Sequence changes in a minibinder against the CNA-B domain of Colossin-B

The target was a CNA-B domain of Colossin-B from Dictyostelium discoideum. The site comprised several β-strands and their adjoining loops, with a mixture of polar and nonpolar side chains.

Target sequence: VPDVTVTLVNSNGFPVTSINGVNMVPTKTDSKGSYRFNLLRAGSYHVEFSNIPIGFSFFDPLSGKIDFN

The starting design, an 85-residue minibinder: SLRRHYELLVKFRVPPSVTTVEDLIAVAEAAFDRAFEAVRGLEPELRERFEALLRESLAEFKADLRATGDVSAPDPAFFFGVYPN

Co-folded model of the target and the binder:
Amino acid sequence: VPDVTVTLVNSNGFPVTSINGVNMVPTKTDSKGSYRFNLLRAGSYHVEFSNIPIGFSFFDPLSGKIDFN
Amino acid sequence: SLRRHYELLVKFRVPPSVTTVEDLIAVAEAAFDRAFEAVRGLEPELRERFEALLRESLAEFKADLRATGDVSAPDPAFFFGVYPN
Repeated sequence: VPDVTVTLVNSNGFPVTSINGVNMVPTKTDSKGSYRFNLLRAGSYHVEFSNIPIGFSFFDPLSGKIDFN
Repeated sequence: SLRRHYELLVKFRVPPSVTTVEDLIAVAEAAFDRAFEAVRGLEPELRERFEALLRESLAEFKADLRATGDVSAPDPAFFFGVYPN
């Protein structure tokens, strides 16, 4: 699903900032429905979707998280 | 229609012994190698999408690091997602 707005949210209620201290701005899914956020601080995050095309419903299925240390 | 959402978080610690750009790149490459291994078991289309995201982010990280020379950053993380059709 392209052109969906993705907002990264910190589970702790603080603004999400890059490791350089800059606030993370929302991004959009690309033509294949992919998105990324680089240079975050280590932490817990989730996403919020908006600007969803009419007739689409989101399913909250398997979320695979890979945490490498 | 109903859609699945897939997420990938890559994060790593930078040991205090890391003092050069090359050492930090090696740490980052090791973390991304583990992420590449983890996604290889996914369905081929999904794997290809995550692999492209991983390659792009690692290349950008290495380029930015070489340009700045700044090895003092806190432990970085990279968040990826795929929202397929």

All structures and mutation effects were computed, not measured, and reflect a model's assessment of the predicted interface. At each step, mutations were made in the best binder so far, termed the parent sequence, and the variant was compared with it. The starting design could not be placed on the target with confidence.

Step 1 introduced Asp75Ala into a binder loop, and the variant was predicted to bind as poorly as the parent sequence. Removing the negative charge produced no reliable binding geometry, and the mutation was dropped.

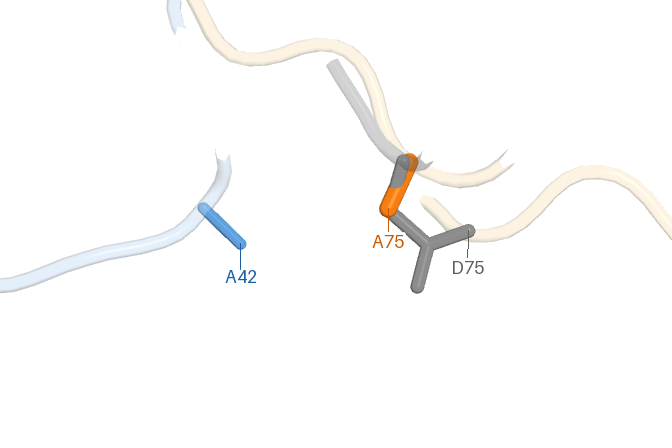
Asp75Ala near target Ala42, with the old side chain in gray, the new one in orange and the target in blue. Here and below, any dashes link polar atoms that lie close in one sampled model; some don't hold up in repeat predictions, and the text doesn't count them.

In step 2, Ser57His in helix 2 gave an equally poor predicted binder. The placement was as uncertain with an imidazole ring as with a small hydroxyl group, so serine stayed.

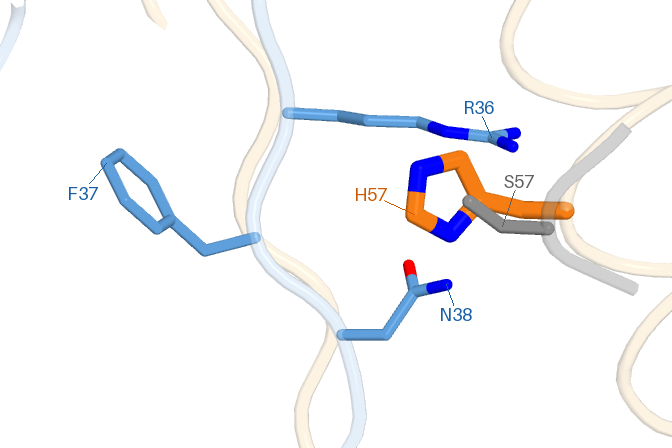
Ser57His with target Arg36, Phe37 and Asn38.

Leu53Ala, also in helix 2, performed about the same in silico in step 3. Trimming this hydrophobic side chain yielded no dependable contacts to interpret, and leucine was retained.

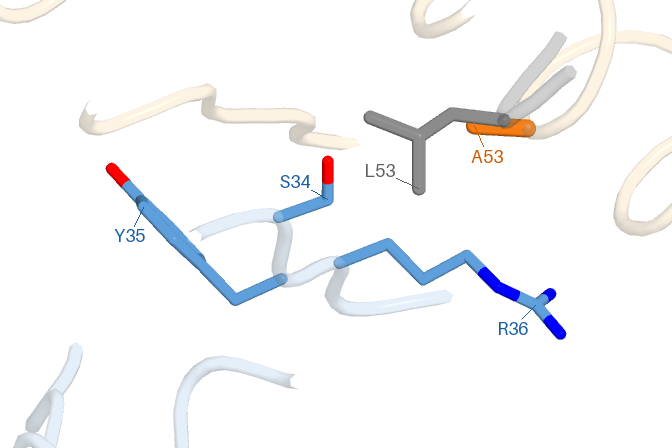
Leu53Ala beside target Ser34, Tyr35 and Arg36.

Step 4 tested Glu7Ala in strand 2 and left predicted binding just as poor. Removing a different carboxylate again failed to settle the binder on the target, and the starting design remained the parent sequence.

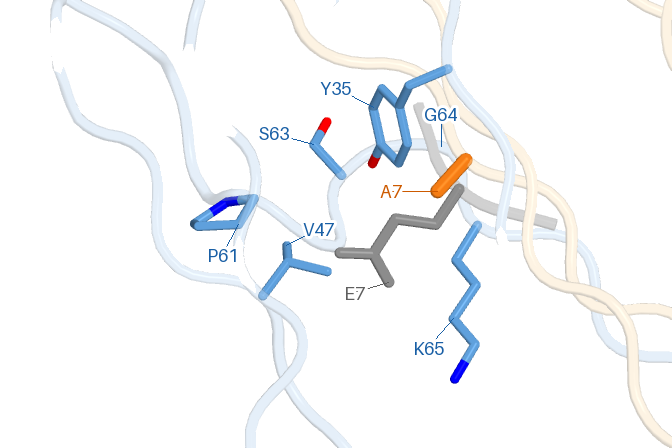
Glu7Ala with target residues including Ser63, Gly64 and Lys65.

With Tyr83Phe in strand 3, the modelled interface improved slightly in step 5. The binder now had a defined position, in which Phe83 lay against target Thr29, Gly33, Phe49 and Phe58 and formed a backbone hydrogen bond with Gly33. Losing the hydroxyl may have made the ring easier to bury beside the two target aromatics. This variant became the parent sequence.

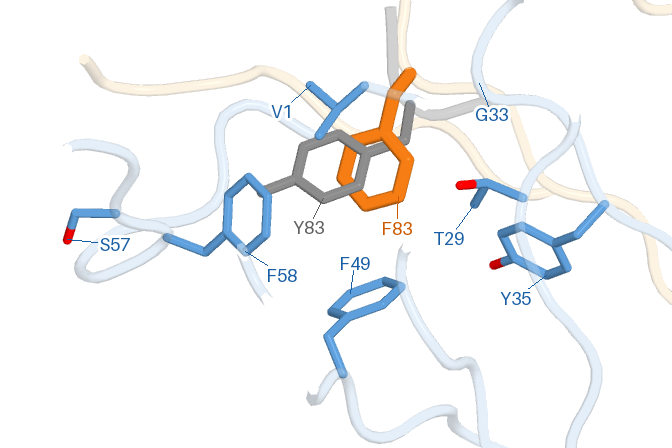
Tyr83Phe among target residues including Thr29, Gly33, Phe49 and Phe58.

In step 6, Val10Ile in strand 2 left the design about as likely to bind, by the model. Val10 had only grazed target Phe68, and with the larger isoleucine the placement became uncertain again. The mutation was not kept.

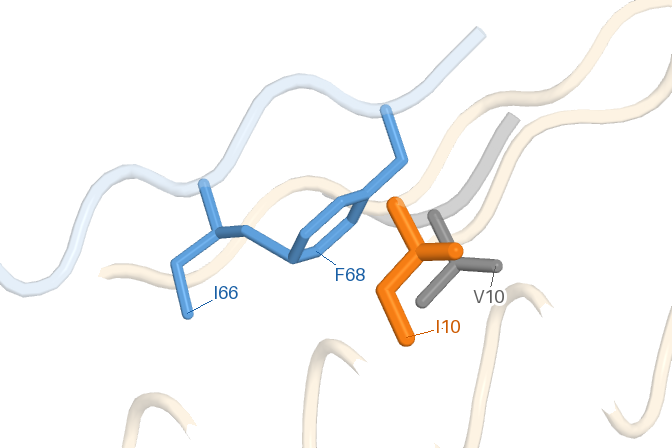
Val10Ile near target Ile66 and Phe68.

Step 7 combined Arg3Leu in strand 1 with Asp64Tyr in helix 2, and the variant was predicted to bind far better. Leu3 kept the arginine's contacts with target Val1, Phe56 and Phe58, added Ile52, and made backbone hydrogen bonds with Ser57 and Phe59. Asp64 had scarcely reached target Leu39, whereas Tyr64 rested on target Ile19. Binder Phe83 also gained a backbone bond with target Val1. Both mutations removed a charge beside hydrophobic target residues, a plausible source of the gain, although this step could not separate them. Both were carried forward.

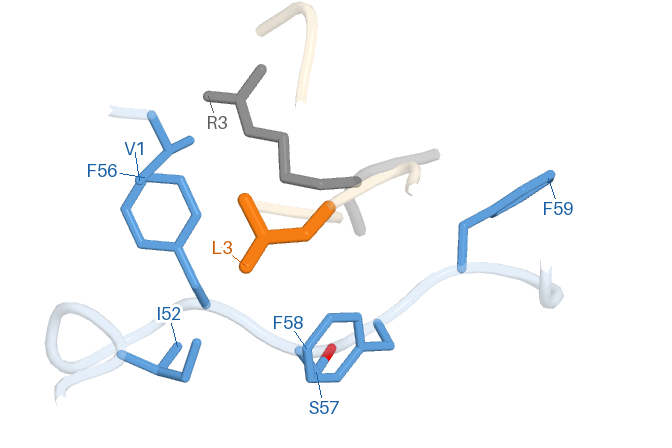
Arg3Leu with target Val1, Ile52 and Phe56 through Phe59.

Tyr6Phe in strand 2 slightly underperformed in silico in step 8 and was discarded. Tyr6 had made no persistent contact, while Phe6 met target Ser63 and Gly64. Binder Leu3 lost target Ile52, but other contacts appeared, leaving no clear explanation for the small decline.

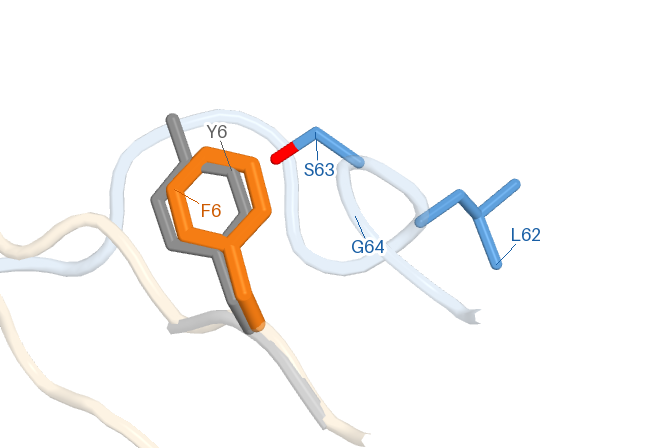
Tyr6Phe beside target Leu62, Ser63 and Gly64.

In step 9, Val82Ser in strand 3 gave a poorer predicted binder. Val82 had lightly touched target Gly33, Ser34 and Tyr35. Serine hydrogen-bonded to Ser34, but binder Ser57 lost its bond to target Arg36, and binder Phe78 lost contact with target Leu39. Valine favors β-structure and may have supported the strand better. It was retained.

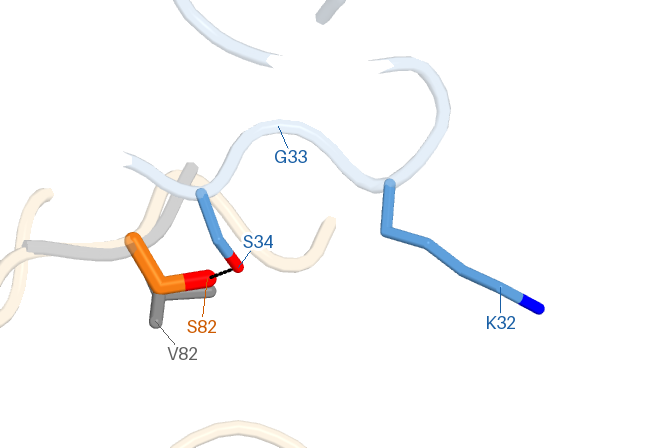
Val82Ser with target Lys32, Gly33 and Ser34.

Step 10 placed Val39Met in helix 1, with little change in predicted binding. Despite its length, methionine only brushed target Ile66, as valine had. Contacts elsewhere were both gained and lost, the losses including that of binder Leu3 with target Ile52, and the parent sequence stood.

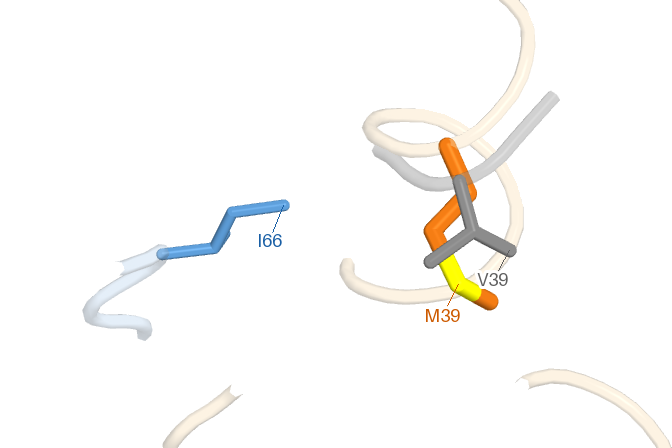
Val39Met near target Ile66.

Step 11 made the reversion Leu3Arg in strand 1, and the modelled interface deteriorated. Arginine preserved the backbone bonds to target Ser57 and Phe59 but lacked the Ile52 contact, and binder Phe83 lost its bond to target Val1. Because binder Tyr64 was unchanged, this comparison isolated a benefit of Leu3, which was kept. The Ile52 contact had been dispensable in step 10, so the likelier cost was a charge against target Val1, Phe56 and Phe58.

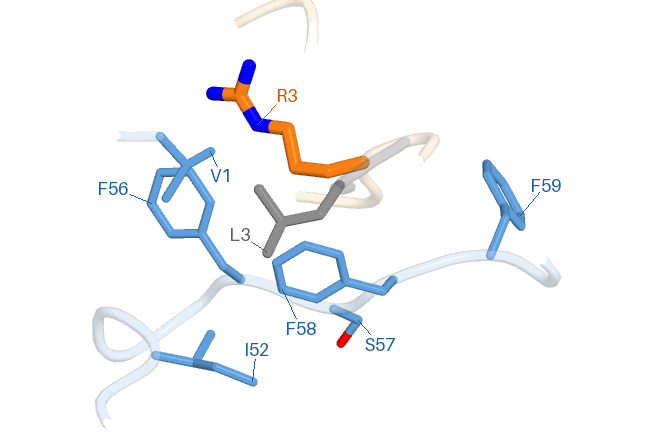
Leu3Arg with target Val1, Ile52 and Phe56 through Phe59.

Phe79Ser in strand 3 made the design far less likely to bind, by the model, in step 12. Phe79 had nestled among target Leu8, Tyr35, Phe37, Tyr45 and Val47. Serine kept the backbone hydrogen bond with Phe37 but touched none of the other four. The small polar side chain probably left this hydrophobic pocket unfilled, and the mutation was rejected.

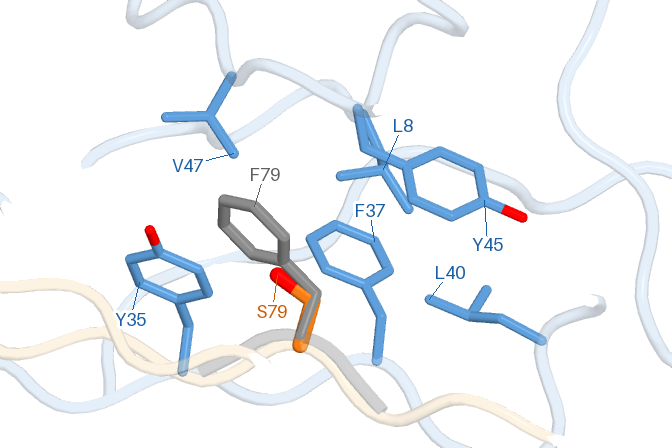
Phe79Ser among target Leu8, Tyr35, Phe37, Leu40, Tyr45 and Val47.

Step 13 paired Asp75Ser in a loop with Phe80Leu in strand 3, and predicted binding stayed about level. Ser75 kept the backbone bond with target Ala42 and added some packing there, while Leu80 lay against target Arg36 as phenylalanine had. Preservation of both interactions may explain the tolerance, although offsetting effects could not be excluded. Neither mutation was adopted.

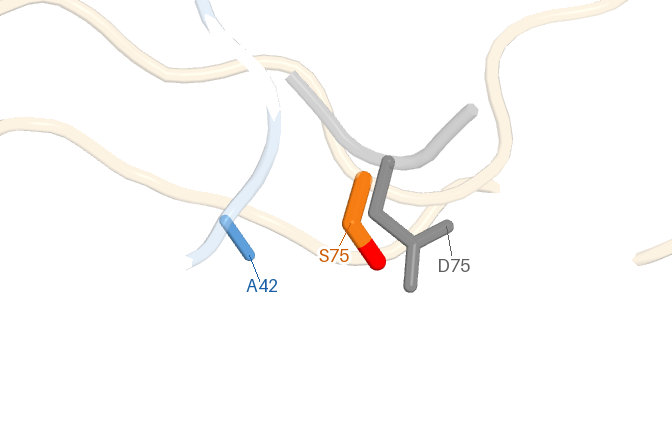
Asp75Ser beside target Ala42.

In step 14, Phe83Ile in strand 3 outperformed the parent sequence in silico by a wide margin. Ile83 retained the backbone bonds with target Val1 and Gly33 and the packing against Phe49 and Phe58, while exchanging contact with Thr29 for Val1 and Val4. Binder Val39 and Phe50 also settled against target Ile66. The compact, β-branched side chain probably suited both this nonpolar patch and its own strand better than a ring did. The variant became the parent sequence.

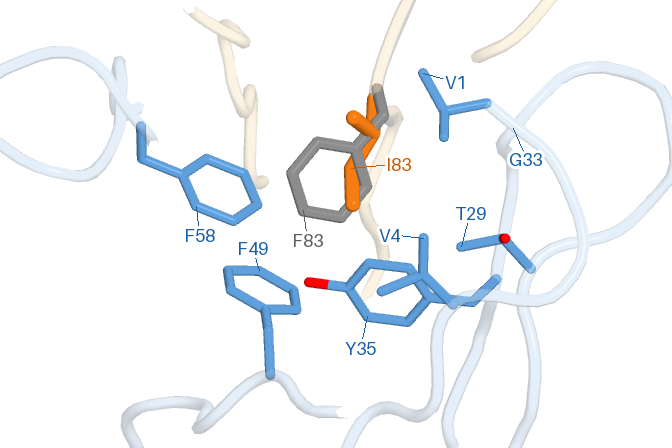
Phe83Ile among target residues including Val1, Val4, Thr29, Phe49 and Phe58.

Step 15 tested Phe79Val in strand 3, which was predicted to bind worse. Valine held the backbone bond with target Phe37 and contacted Leu8, Phe37 and Leu40, but no longer reached Tyr35, Tyr45 or Val47. Together with the serine result, this suggested that the pocket needed bulk as well as hydrophobicity. Phe79 remained.

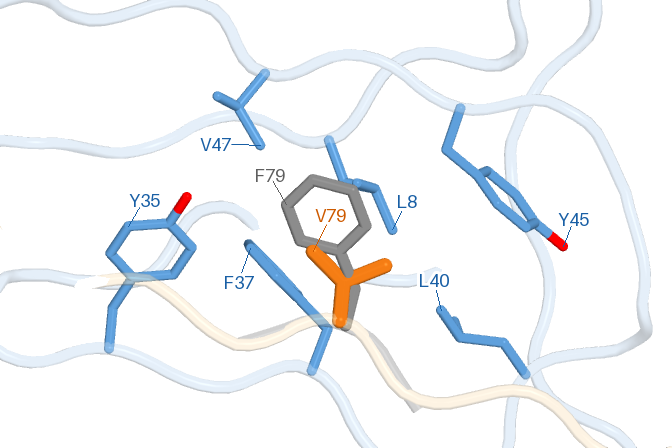
Phe79Val among target Leu8, Tyr35, Phe37, Leu40, Tyr45 and Val47.

Leu2Trp in strand 1 and Arg34Phe in helix 1 together yielded a poorer predicted binder in step 16. Trp2 added target Phe58 to the leucine's contacts with Ser57 and Phe59, and Phe34 met target Phe68 as arginine had. However, binder Val39 lost target Ile66 and binder Pro74 lost target Ile19. The new rings may have shifted the fit, but neither could be blamed individually. Both were dropped.

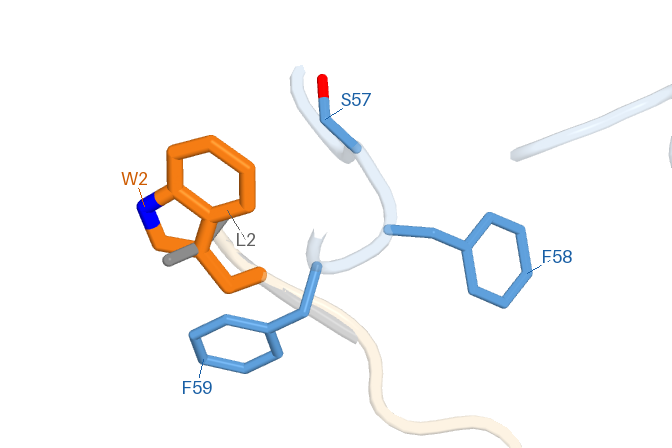
Leu2Trp beside target Ser57, Phe58 and Phe59.

In step 17, Ser1Tyr in strand 1 accompanied Leu53Ser in helix 2, and the modelled interface deteriorated. Tyr1 preserved the backbone bonds with target Gly55 and Ser57 and packed against Gly55 as well as Phe56. Ser53 only skimmed target Ser34 and Arg36, on which leucine had rested. Loss of that packing was a plausible cause, though the two effects were not separated. The parent sequence was unchanged.

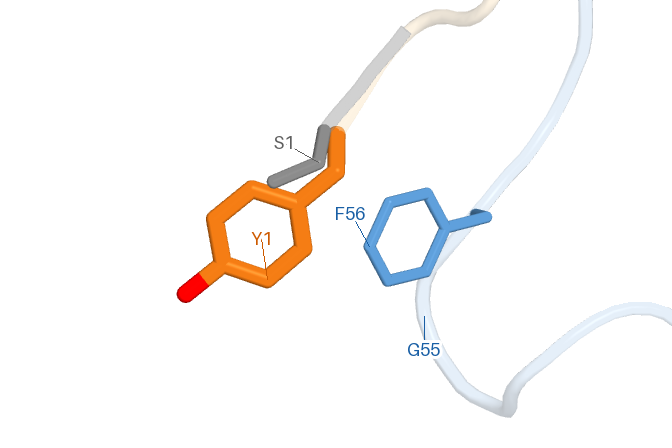
Ser1Tyr near target Gly55 and Phe56.

Step 18 combined His5Gln in strand 2 with Val82Ile in strand 3, and the pair underperformed in silico. Gln5 kept the hydrogen bond to target Tyr35 and the contacts with Phe49 and Phe58, but lacked the histidine's packing against Tyr35. Ile82 pressed more closely on target Ser34 than valine had. Binder Glu7 lost its backbone bond with target Gly64, and binder Leu8 lost target Ile66, suggesting that one or both mutations disturbed strand 2. Neither was kept.

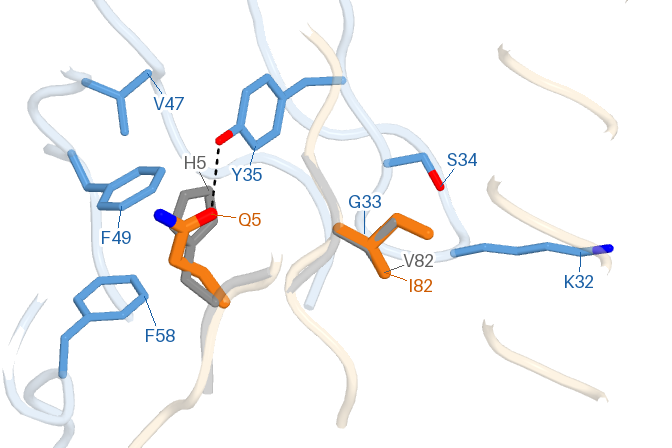
His5Gln and Val82Ile with target residues including Ser34, Tyr35, Phe49 and Phe58.

With Glu7Phe in strand 2, the design in step 19 was probably less likely to bind, by the model. Phe7 maintained the backbone bonds with target Gly64 and Ile66 and the contact with Lys65, and added packing against Gly64. Binder Phe79, however, no longer packed against target Phe37. Glutamate may have better complemented the positive charge of target Lys65, although the parent sequence showed no salt bridge there. Glu7 was retained.

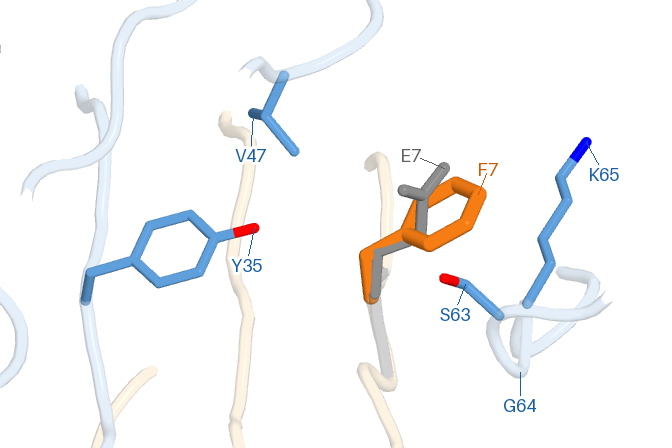
Glu7Phe with target residues including Ser63, Gly64 and Lys65.

The best design overall came from step 14 and differed from the start by Arg3Leu, Asp64Tyr and Tyr83Ile. It had a confidently modelled interface and was predicted to bind far better than the starting design.

Final sequence: SLLRHYELLVKFRVPPSVTTVEDLIAVAEAAFDRAFEAVRGLEPELRERFEALLRESLAEFKAYLRATGDVSAPDPAFFFGVIPN

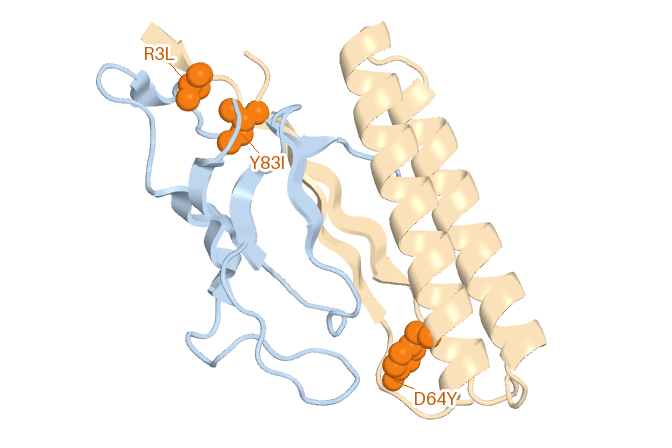
The final complex, with the target in pale blue, the binder in pale orange and the side chains that differ from the start as orange spheres.

Overall, the predictions favored a binder whose strands paired with the target backbone and set nonpolar side chains against its hydrophobic surfaces. Binder strand 1 bonded to target Gly55, Ser57 and Phe59, strand 2 to target Gly64 and Ile66, and strand 3 to target Val1, Gly33, Tyr35, Phe37 and Leu40. Three binder positions showed the clearest preferences. Position 79 called for a large hydrophobic side chain, with phenylalanine spanning target Leu8, Tyr35, Phe37, Tyr45 and Val47. Position 83 favored isoleucine over an aromatic ring against target Val1, Val4, Phe49 and Phe58, and position 3 favored leucine over arginine beside target Phe56 and Phe58.

The predictions also supported keeping binder Val82 and, more weakly, Tyr6 and Glu7. Support for binder His5, Leu53 and Tyr64 came only from paired mutations. The changes to avoid were a small side chain at binder position 79, a positive charge at position 3 and serine at position 82. Extra bulk or a new local contact did not by itself improve predicted binding, which appeared to depend more on matching each side chain's size and polarity to the target surface it faced.